Reading a nanobody interface on ribosomal RNA large subunit methyltransferase H

The surface covered by this nanobody was a patch where several helices and their neighboring loops met, with hydrophobic side chains lying among charged residues and exposed backbone groups. It belonged to ribosomal RNA large subunit methyltransferase H from Myxococcia. Nothing was measured in a lab: the structures were predicted, and each effect was judged by the model's score for the interface.

The target sequence, possibly one domain of the protein: MKILVRAVGKMRDRRMEDLCREYLERVKRHLPVEVQEVADDAALAASVGPGSEIIALDPSGEGWTTEVFTKYLEKHMLHGTRALVFLIGGAEGLGDATRAAAHRRVSLSPLTLPHRLARVLLCEQLYRCVSRLRGEPYDK

The starting nanobody: QVQLQESGGGLVQAGGSLRLSCAASGNKDRLFLMGWYRQAPGKEREFVAAILVNGSTNYADSVKGRFTISRDNAKNTVYLQMNSLKPEDTAVYYCASGLGQYWGQGTQVTVSS

Folding the sequences together gives this model.
Amino acid sequence: MKILVRAVGKMRDRRMEDLCREYLERVKRHLPVEVQEVADDAALAASVGPGSEIIALDPSGEGWTTEVFTKYLEKHMLHGTRALVFLIGGAEGLGDATRAAAHRRVSLSPLTLPHRLARVLLCEQLYRCVSRLRGEPYDK
Amino acid sequence: QVQLQESGGGLVQAGGSLRLSCAASGNKDRLFLMGWYRQAPGKEREFVAAILVNGSTNYADSVKGRFTISRDNAKNTVYLQMNSLKPEDTAVYYCASGLGQYWGQGTQVTVSS
Repeated sequence: MKILVRAVGKMRDRRMEDLCREYLERVKRHLPVEVQEVADDAALAASVGPGSEIIALDPSGEGWTTEVFTKYLEKHMLHGTRALVFLIGGAEGLGDATRAAAHRRVSLSPLTLPHRLARVLLCEQLYRCVSRLRGEPYDK
Repeated sequence: QVQLQESGGGLVQAGGSLRLSCAASGNKDRLFLMGWYRQAPGKEREFVAAILVNGSTNYADSVKGRFTISRDNAKNTVYLQMNSLKPEDTAVYYCASGLGQYWGQGTQVTVSS
């Protein structure tokens, strides 16, 4: 299984970009991770191939705790899912076609977050989930 | 860089047992998810069992209740205990890391009727 993070637009803040990179490099020690920055929602909805699970990050989606997220990763790794594809919209959020194409819609926080900060949160949570599965001290 | 070496294959009668081992060397960070796959002649490689670093497991339906995957993290070794073997279990068994990013050379298991 690999992780694909597909997001609309570039990180324009170098500190946020560095945070995402730092968390994802830690995840990459254990699991393949790829980041795709795309131009718009239409590119976000592009096909990802068979055997992939598509997760749209959507404020109206199912609220996930770190425990739920960790169990989700564990399940898909053990069942041989080819890719987990996380979709992050731009400033306007996700389009209806992208929401409909996703296998799940998930909210990582009850708070309203800027899309770039949502990307940082996803990267941090991916690392926290991996740390929990490893029994590492990062996840207290 | 991970290197995987399988052992424990051989010829066994139906109903018998074998224990496969997979010794891993190199980058331990790549041993997060480990698995066993098998390929019979003329067939595609198929999933057998997987184990995470925390000990959680999953099995193909065809082997549930007969096969047990385990790991010793101190020895960087993964095991497949195969009980109640059937002729249809005859295959080359491969150890894998990271969903097939790294593969062993395989070990032959032959189950005679």

Residues were numbered sequentially along each chain, not by an antibody scheme. In the binder's CDR1 loop, F32 lay against target H30, L31, M77, V130, L133 and R134, while D29 and R30 engaged the target stretch from K28 to H30. In CDR2, L52 covered target E74, M77 and L78, N54 and S56 hydrogen-bonded to target E74, and N58 bonded to the backbone of target L78. Each round altered the current lead, meaning the best design up to that point.

Round 1 made the substitution L99→N in CDR3, and predicted affinity rose. The leucine had only grazed target M1, M77 and G80. Asparagine rested against M1 and hydrogen-bonded to the backbone of M77. Binder G98 also gained a backbone-to-backbone hydrogen bond with target M1, and binder Q101 reached target P32. A polar amide probably suited this exposed backbone better than a loosely placed hydrophobic group. The variant became the current lead.

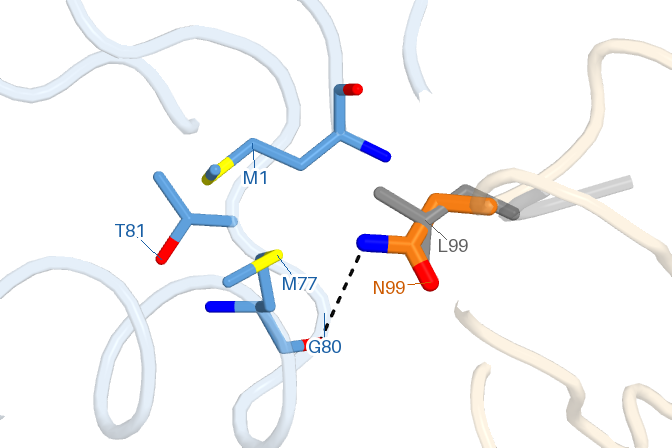
L99→N near target M1, M77, G80 and T81, with the old side chain in gray, the new one in orange and target residues in blue. Only one of the repeated predictions is pictured each time, with dashes for its possible hydrogen bonds; the text counts only contacts that most of the models share.

Round 2 combined S56→I/G98→D, in CDR2 and CDR3, and was far inferior by the score. S56 had bonded to target E74, and G98 to the backbone of target M1. The model could not place the variant reliably, so no new contacts could be read. Isoleucine lacked the hydroxyl for the E74 bond, and aspartate may have brought a charge into a poorly solvated spot, but their effects could not be separated.

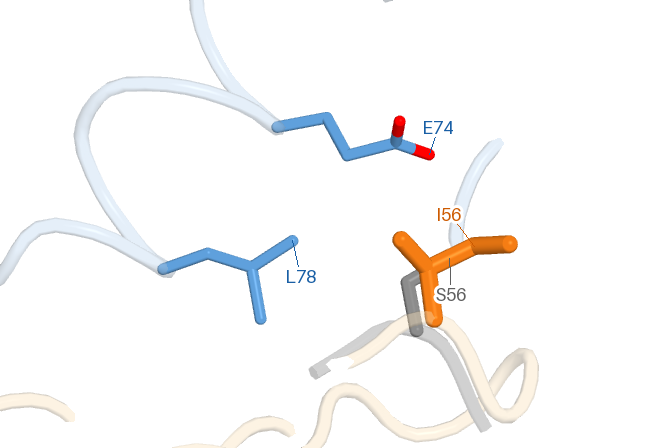
S56→I beside target E74 and L78.

In round 3, D29→E/R30→P/A50→Y sent predicted affinity sharply down. In the current lead, D29 had contacted target R29 and H30, R30 had bonded to the backbone of target K28, and A50 in CDR2 had touched target L78. No dependable complex emerged. Proline could have distorted CDR1, and tyrosine may have been too large for the space around alanine.

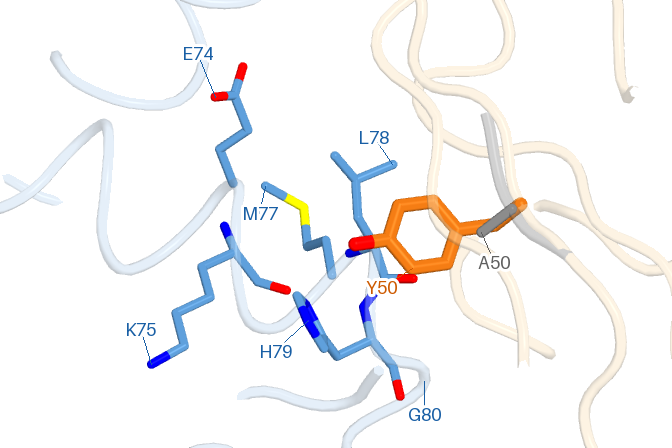
A50→Y, with the variant laid onto the earlier design's pose, near target E74, M77, L78 and H79.

Round 4 tried L31→F/Q101→E, which was superior by the score. Binder position 31, in CDR1, had no consistent target contact as either residue, and position 101, in CDR3, lay against target P32 both before and after. The differences appeared elsewhere: binder R30 reached target L31, binder N99 added contact with target G80 and a bond to the backbone of T81, and binder F32 lost target V130. The benefit may have come from a shift in the loops, and neither substitution could be credited alone. Both were carried forward.

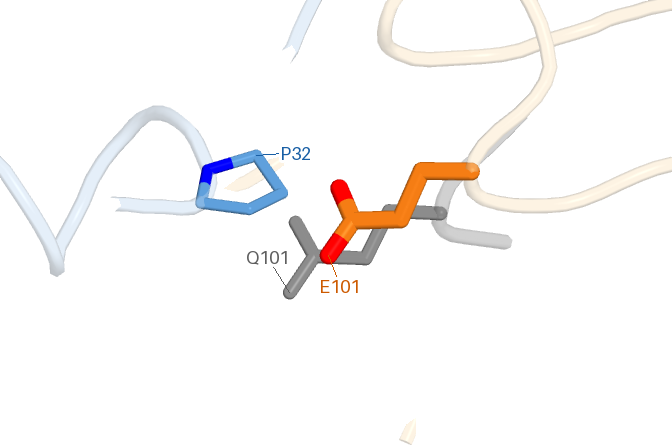
Q101→E next to target P32.

Round 5 put three aromatic residues into CDR1 with N27→W/D29→Y/R30→F, and predicted affinity fell steeply. N27 had merely brushed target R29, but D29 and R30 had held the target segment from K28 to L31, partly through hydrogen bonds. The variant's placement was uncertain. A cluster of bulky rings was plausibly a poor match for this largely basic helix end.

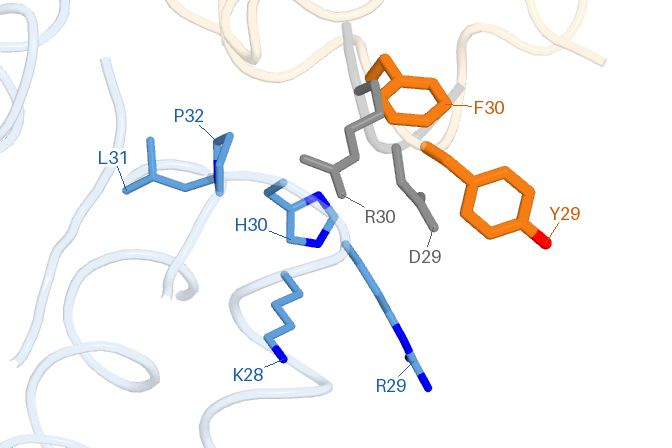
D29→Y/R30→F with target K28, R29, H30, L31 and P32.

Round 6 tested G98→N alone, and predicted affinity was essentially unchanged. Asparagine kept the backbone bond with target M1, added a bond to the backbone of target H30 and leaned on target L31. Binder F32 regained target V130, while binder R30 exchanged its packing against target L31 for a bond to that residue's backbone. The extra contacts brought no clear advantage, and the current lead kept its glycine.

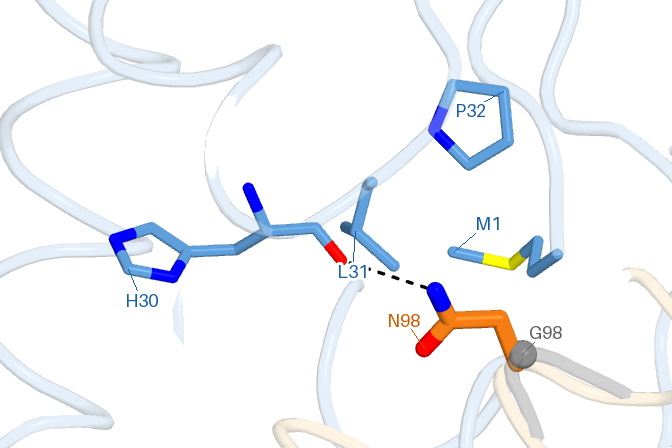
G98→N among target M1, H30, L31 and P32.

Round 7, S56→G in CDR2, was inferior by the score. Serine's hydrogen bond to target E74 disappeared, leaving glycine only faintly in touch with E74 and L78, and binder R30 slipped off target L31. This single substitution suggested that a small hydrogen-bond donor facing the carboxylate was useful, in keeping with round 2.

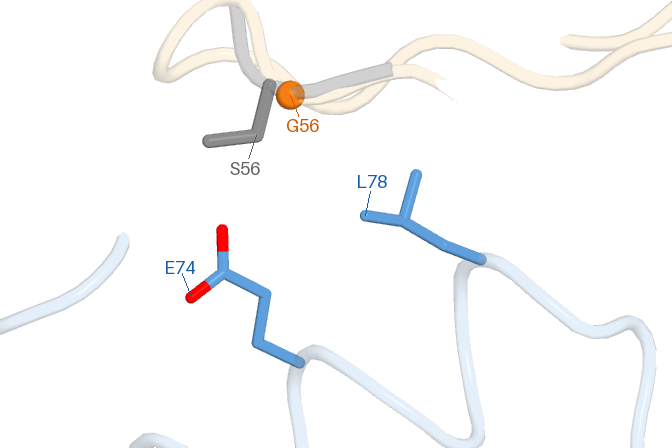
S56→G near target E74 and L78.

With F32→W/N54→V in round 8, predicted affinity dropped a long way. Tryptophan retained the phenylalanine's partners, adding target V130 and a bond to the backbone of target H30. Valine lay against target L133 but gave up the asparagine's bond to target E74. Binder D29 gained a salt bridge to target R134, yet binder L52 lost target M77, and the backbone bond with target M1 passed from binder G98 to N99. Either the missing E74 bond or displacement by the larger ring could have outweighed the gains.

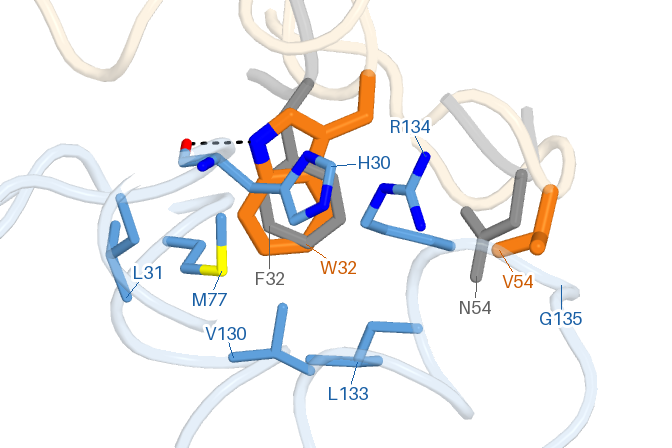
F32→W/N54→V with target H30, L31, M77, V130, L133 and R134.

Round 9 introduced F32→L/L33→P/N99→D and proved greatly inferior by the score. F32 and L33 had both rested on target M77, and N99 had bonded to the backbone of target M77 and T81. The model found no trustworthy arrangement for the variant. Leucine offered less surface, proline restricted the CDR1 backbone, and aspartate lacked the amide's donor group, so any of them could have contributed.

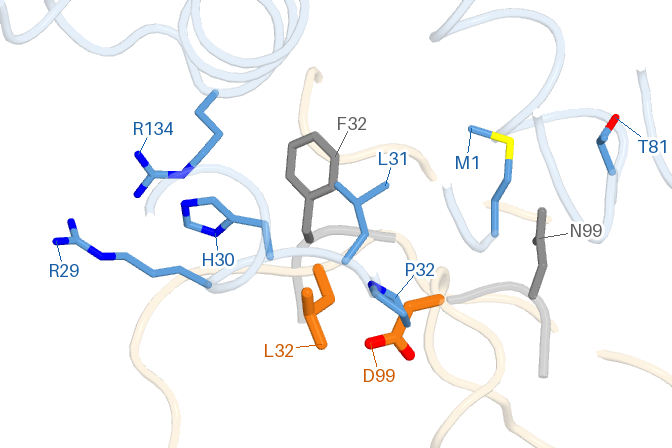
F32→L/N99→D, with the variant laid onto the earlier design's pose, near target M1, H30, L31, T81 and R134.

Round 10 made V53→T in CDR2, and predicted affinity fell. Valine had lain against target R134, whereas the similarly sized but more polar threonine hardly reached it. Binder R30 also lost target L31, although binder F32 gained target V130 and N99 gained target M1. In this background, valine may have been the better partner for the arginine's hydrocarbon stem.

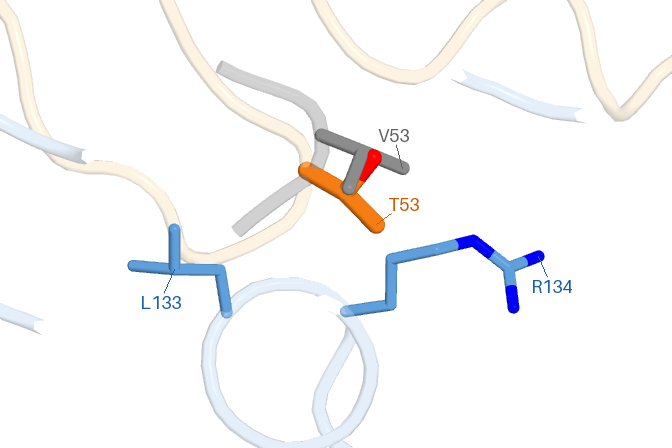
V53→T beside target L133 and R134.

Round 11 isolated D29→Y in CDR1, which was inferior by the score. Tyrosine preserved the contacts with target R29 and H30, including the bond made through its own backbone, so the local contacts did not explain the result. Elsewhere, binder R30 lost target L31, A50 lost target L78, and G98 lost its bond with target M1. Removing a negative charge beside target R29 was one possible cause, and a small shift of the binder was another.

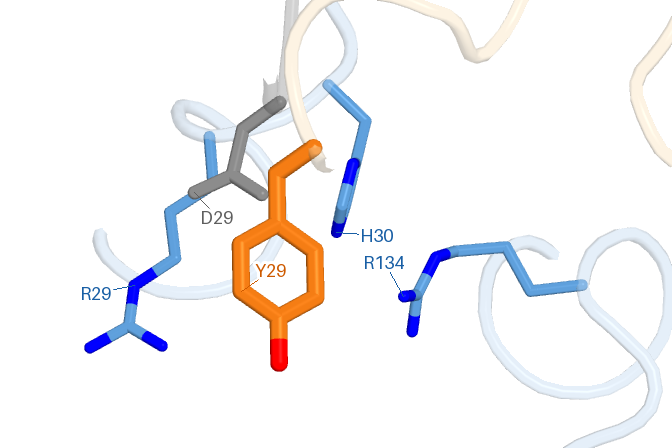
D29→Y near target R29, H30 and R134.

In round 12, the CDR1 pair R30→W/F32→Y lowered predicted affinity severely. R30 had bonded to the backbone of target K28 and touched target H30 and L31, while F32 had occupied the patch around target L31, M77 and L133. The predicted complex was too uncertain to interpret. Tryptophan may have been unable to mimic arginine's flexible reach, or the tyrosine hydroxyl may have fitted poorly among nonpolar groups.

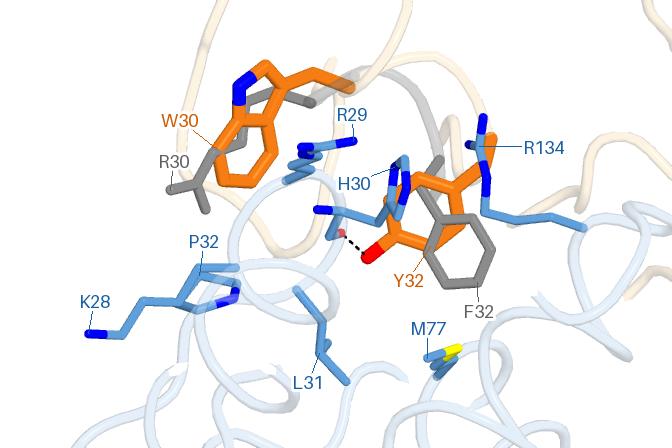
R30→W/F32→Y with target K28, H30, L31, M77 and R134.

Round 13 changed CDR2 and CDR3 through T57→S/N58→Y/E101→Y and came out far inferior by the score. Previously, T57 had skimmed target L78, N58 had held target L78 and H79, and E101 had touched target P32. The nanobody now adopted a different pose. S57 lay loosely near target D13 and M16, Y58 met target M16, P114 and L117, and Y101 contacted target P110 and bonded to the backbone of W64. Losing the N58 bond to the L78 backbone may have helped dislodge the original arrangement.

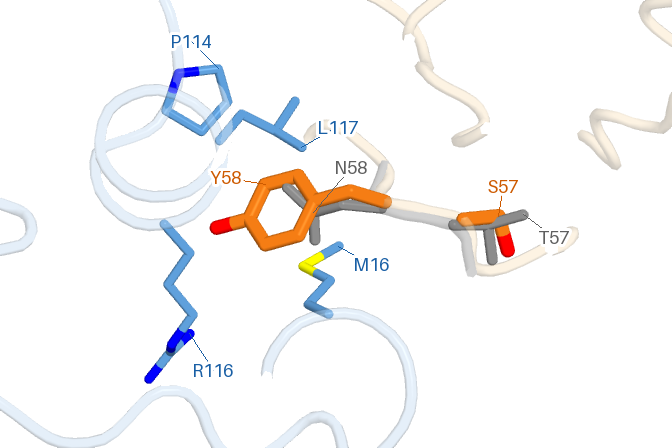
T57→S/N58→Y, with the old binder laid onto the new pose, near target M16, P114, R116 and L117.

Round 14 brought D29→N/L33→M/L52→Y, and predicted affinity fell heavily. D29 had adjoined target R29 and H30, L33 had touched target M77, and L52 had spanned target E74, M77 and L78. The model did not settle on a binding position. Lengthening both side chains around M77 could have crowded it, and the loss of the aspartate's charge may have added to the cost.

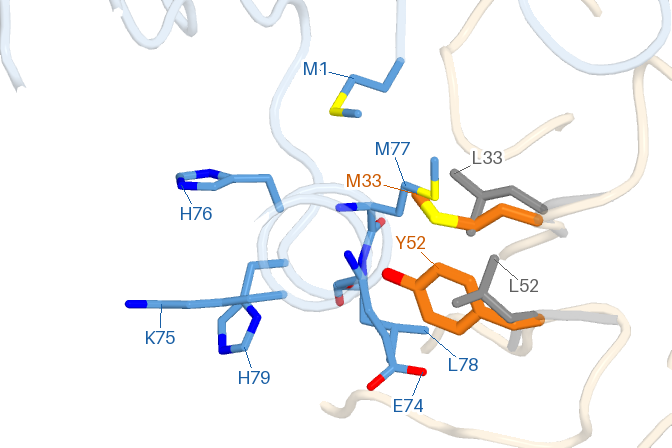
L33→M/L52→Y, with the variant laid onto the earlier design's pose, near target E74, H76, M77 and L78.

Round 15 altered CDR2 with I51→Y/L52→M/N54→R, a combination much inferior by the score. Position 51 lost its marginal contact with target L78, while methionine kept the leucine's partners and added target L133. Arginine abandoned the asparagine's bond to target E74, instead bonding to the backbone of target R132 and lying along L133 to G135. Binder F32 also lost target H30, and the backbone bond with target M1 again moved to binder N99. As in round 8, a large fall accompanied loss of the N54 bond, though neither round isolated it.

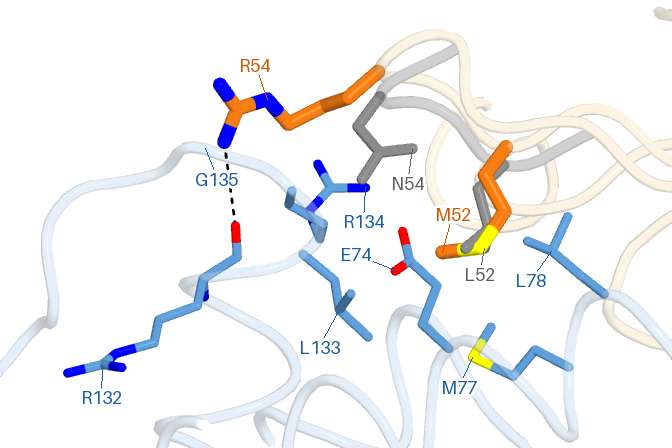
L52→M/N54→R among target E74, M77, L78, R132, L133 and R134.

Round 16 examined F32→L by itself, and predicted affinity declined. Leucine still reached target L31, M77 and R134, but no longer H30 or L133. Binder R30, A50 and G98 also lost contacts, although N99 drew closer to target M1. The inference was that hydrophobicity alone did not suffice, and that the broad phenyl ring spanned this patch better.

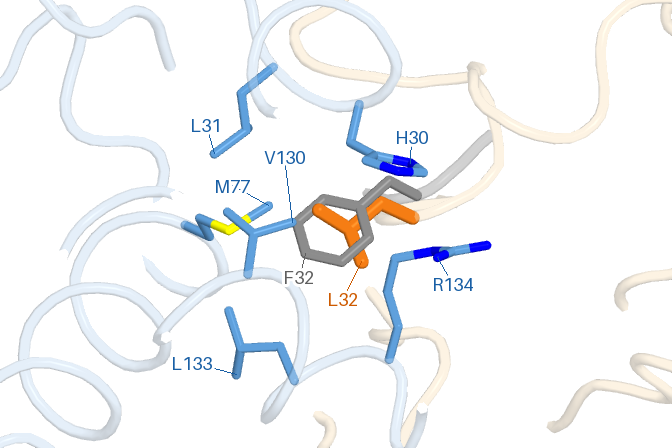
F32→L with target H30, L31, M77, V130, L133 and R134.

Round 17 paired F32→L/N99→T and was inferior to the current lead by the score. Leucine showed the same reduced footprint. Threonine sat against target M1 and P32 without the asparagine's bonds to the backbone of target M77 and T81. Because F32→L had already lowered predicted affinity alone, any separate cost of threonine remained unclear.

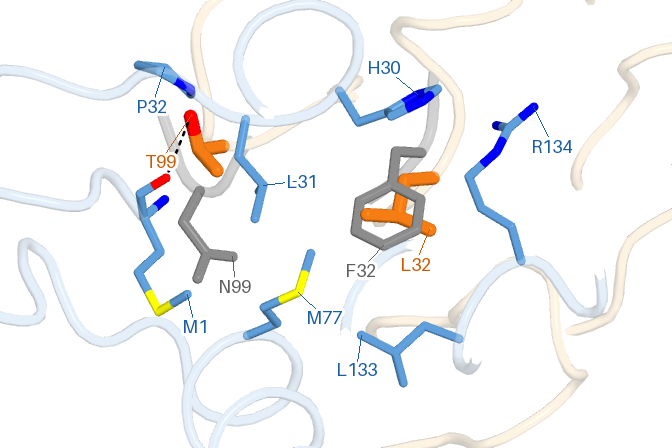
F32→L/N99→T near target M1, L31, P32, M77 and R134.

Round 18 touched all three CDRs with L33→V/V53→T/G98→N, and predicted affinity rose. Valine kept the leucine's contact with target M77, while T53 only skimmed target L133 and R134. N98 retained the backbone bond with target M1 and again engaged target H30 and L31. Binder F32 regained target V130, framework F47 reached target L78, and N99 met target M1, while D29 and R30 lost some packing. Since V53→T alone had been unfavorable and G98→N neutral, the smaller residue at 33 may have let the surfaces settle together, but it was never tested alone. All three substitutions were kept.

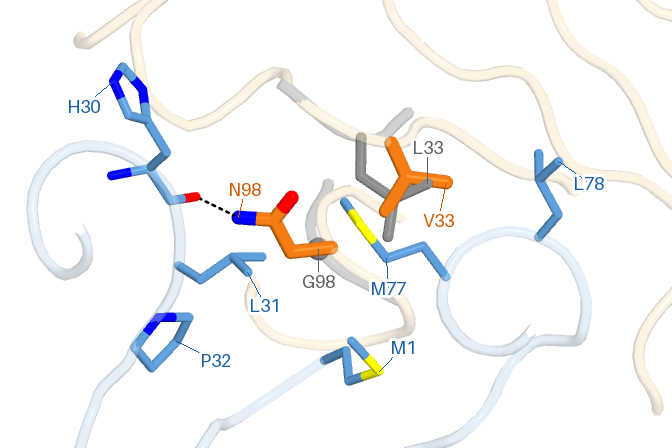
L33→V/G98→N with target M1, H30, L31, P32, M77 and L78.

The best design overall came from round 18 and carried L31→F/L33→V/V53→T/G98→N/L99→N/Q101→E. It was far superior to the starting nanobody by the score, and its interface was predicted with confidence.

Its sequence: QVQLQESGGGLVQAGGSLRLSCAASGNKDRFFVMGWYRQAPGKEREFVAAILTNGSTNYADSVKGRFTISRDNAKNTVYLQMNSLKPEDTAVYYCASNNGEYWGQGTQVTVSS

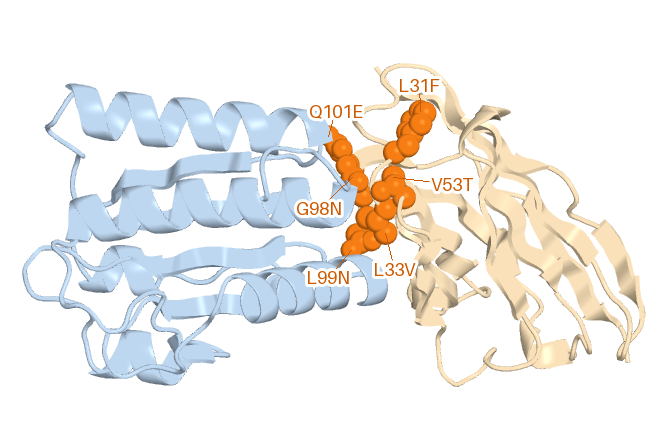
The whole final complex, with the target in pale blue, the binder in pale orange and the side chains that differ from the start as orange spheres.

Taken together, the predictions favored a closely fitted hydrophobic center. Phenylalanine at binder position 32 spanned target H30, L31, M77, V130, L133 and R134. Binder V33, A50 and L52 supplied modestly sized nonpolar groups around target M77 and L78, with framework F47 covering target L78 to G80.

Around that center, they favored polar side chains with specific partners. Binder D29 formed a salt bridge with target R29 in the final model, and R30 bonded to the backbone of target K28 and R29. Binder N54 and S56 hydrogen-bonded to target E74. Asparagines at binder positions 58, 98 and 99 addressed exposed target backbone, with N99 the one shown to raise predicted affinity by itself. Binder F31, V33, T53, N98 and E101 earned their places only in combinations.

The predictions disfavored shrinking binder F32 to leucine, removing the S56 hydroxyl and replacing D29 with tyrosine. They also ran strongly against combinations that put proline into CDR1, sacrificed the bond from N54 to target E74, or placed tyrosine or tryptophan at binder positions 30, 32, 50, 52 or 58.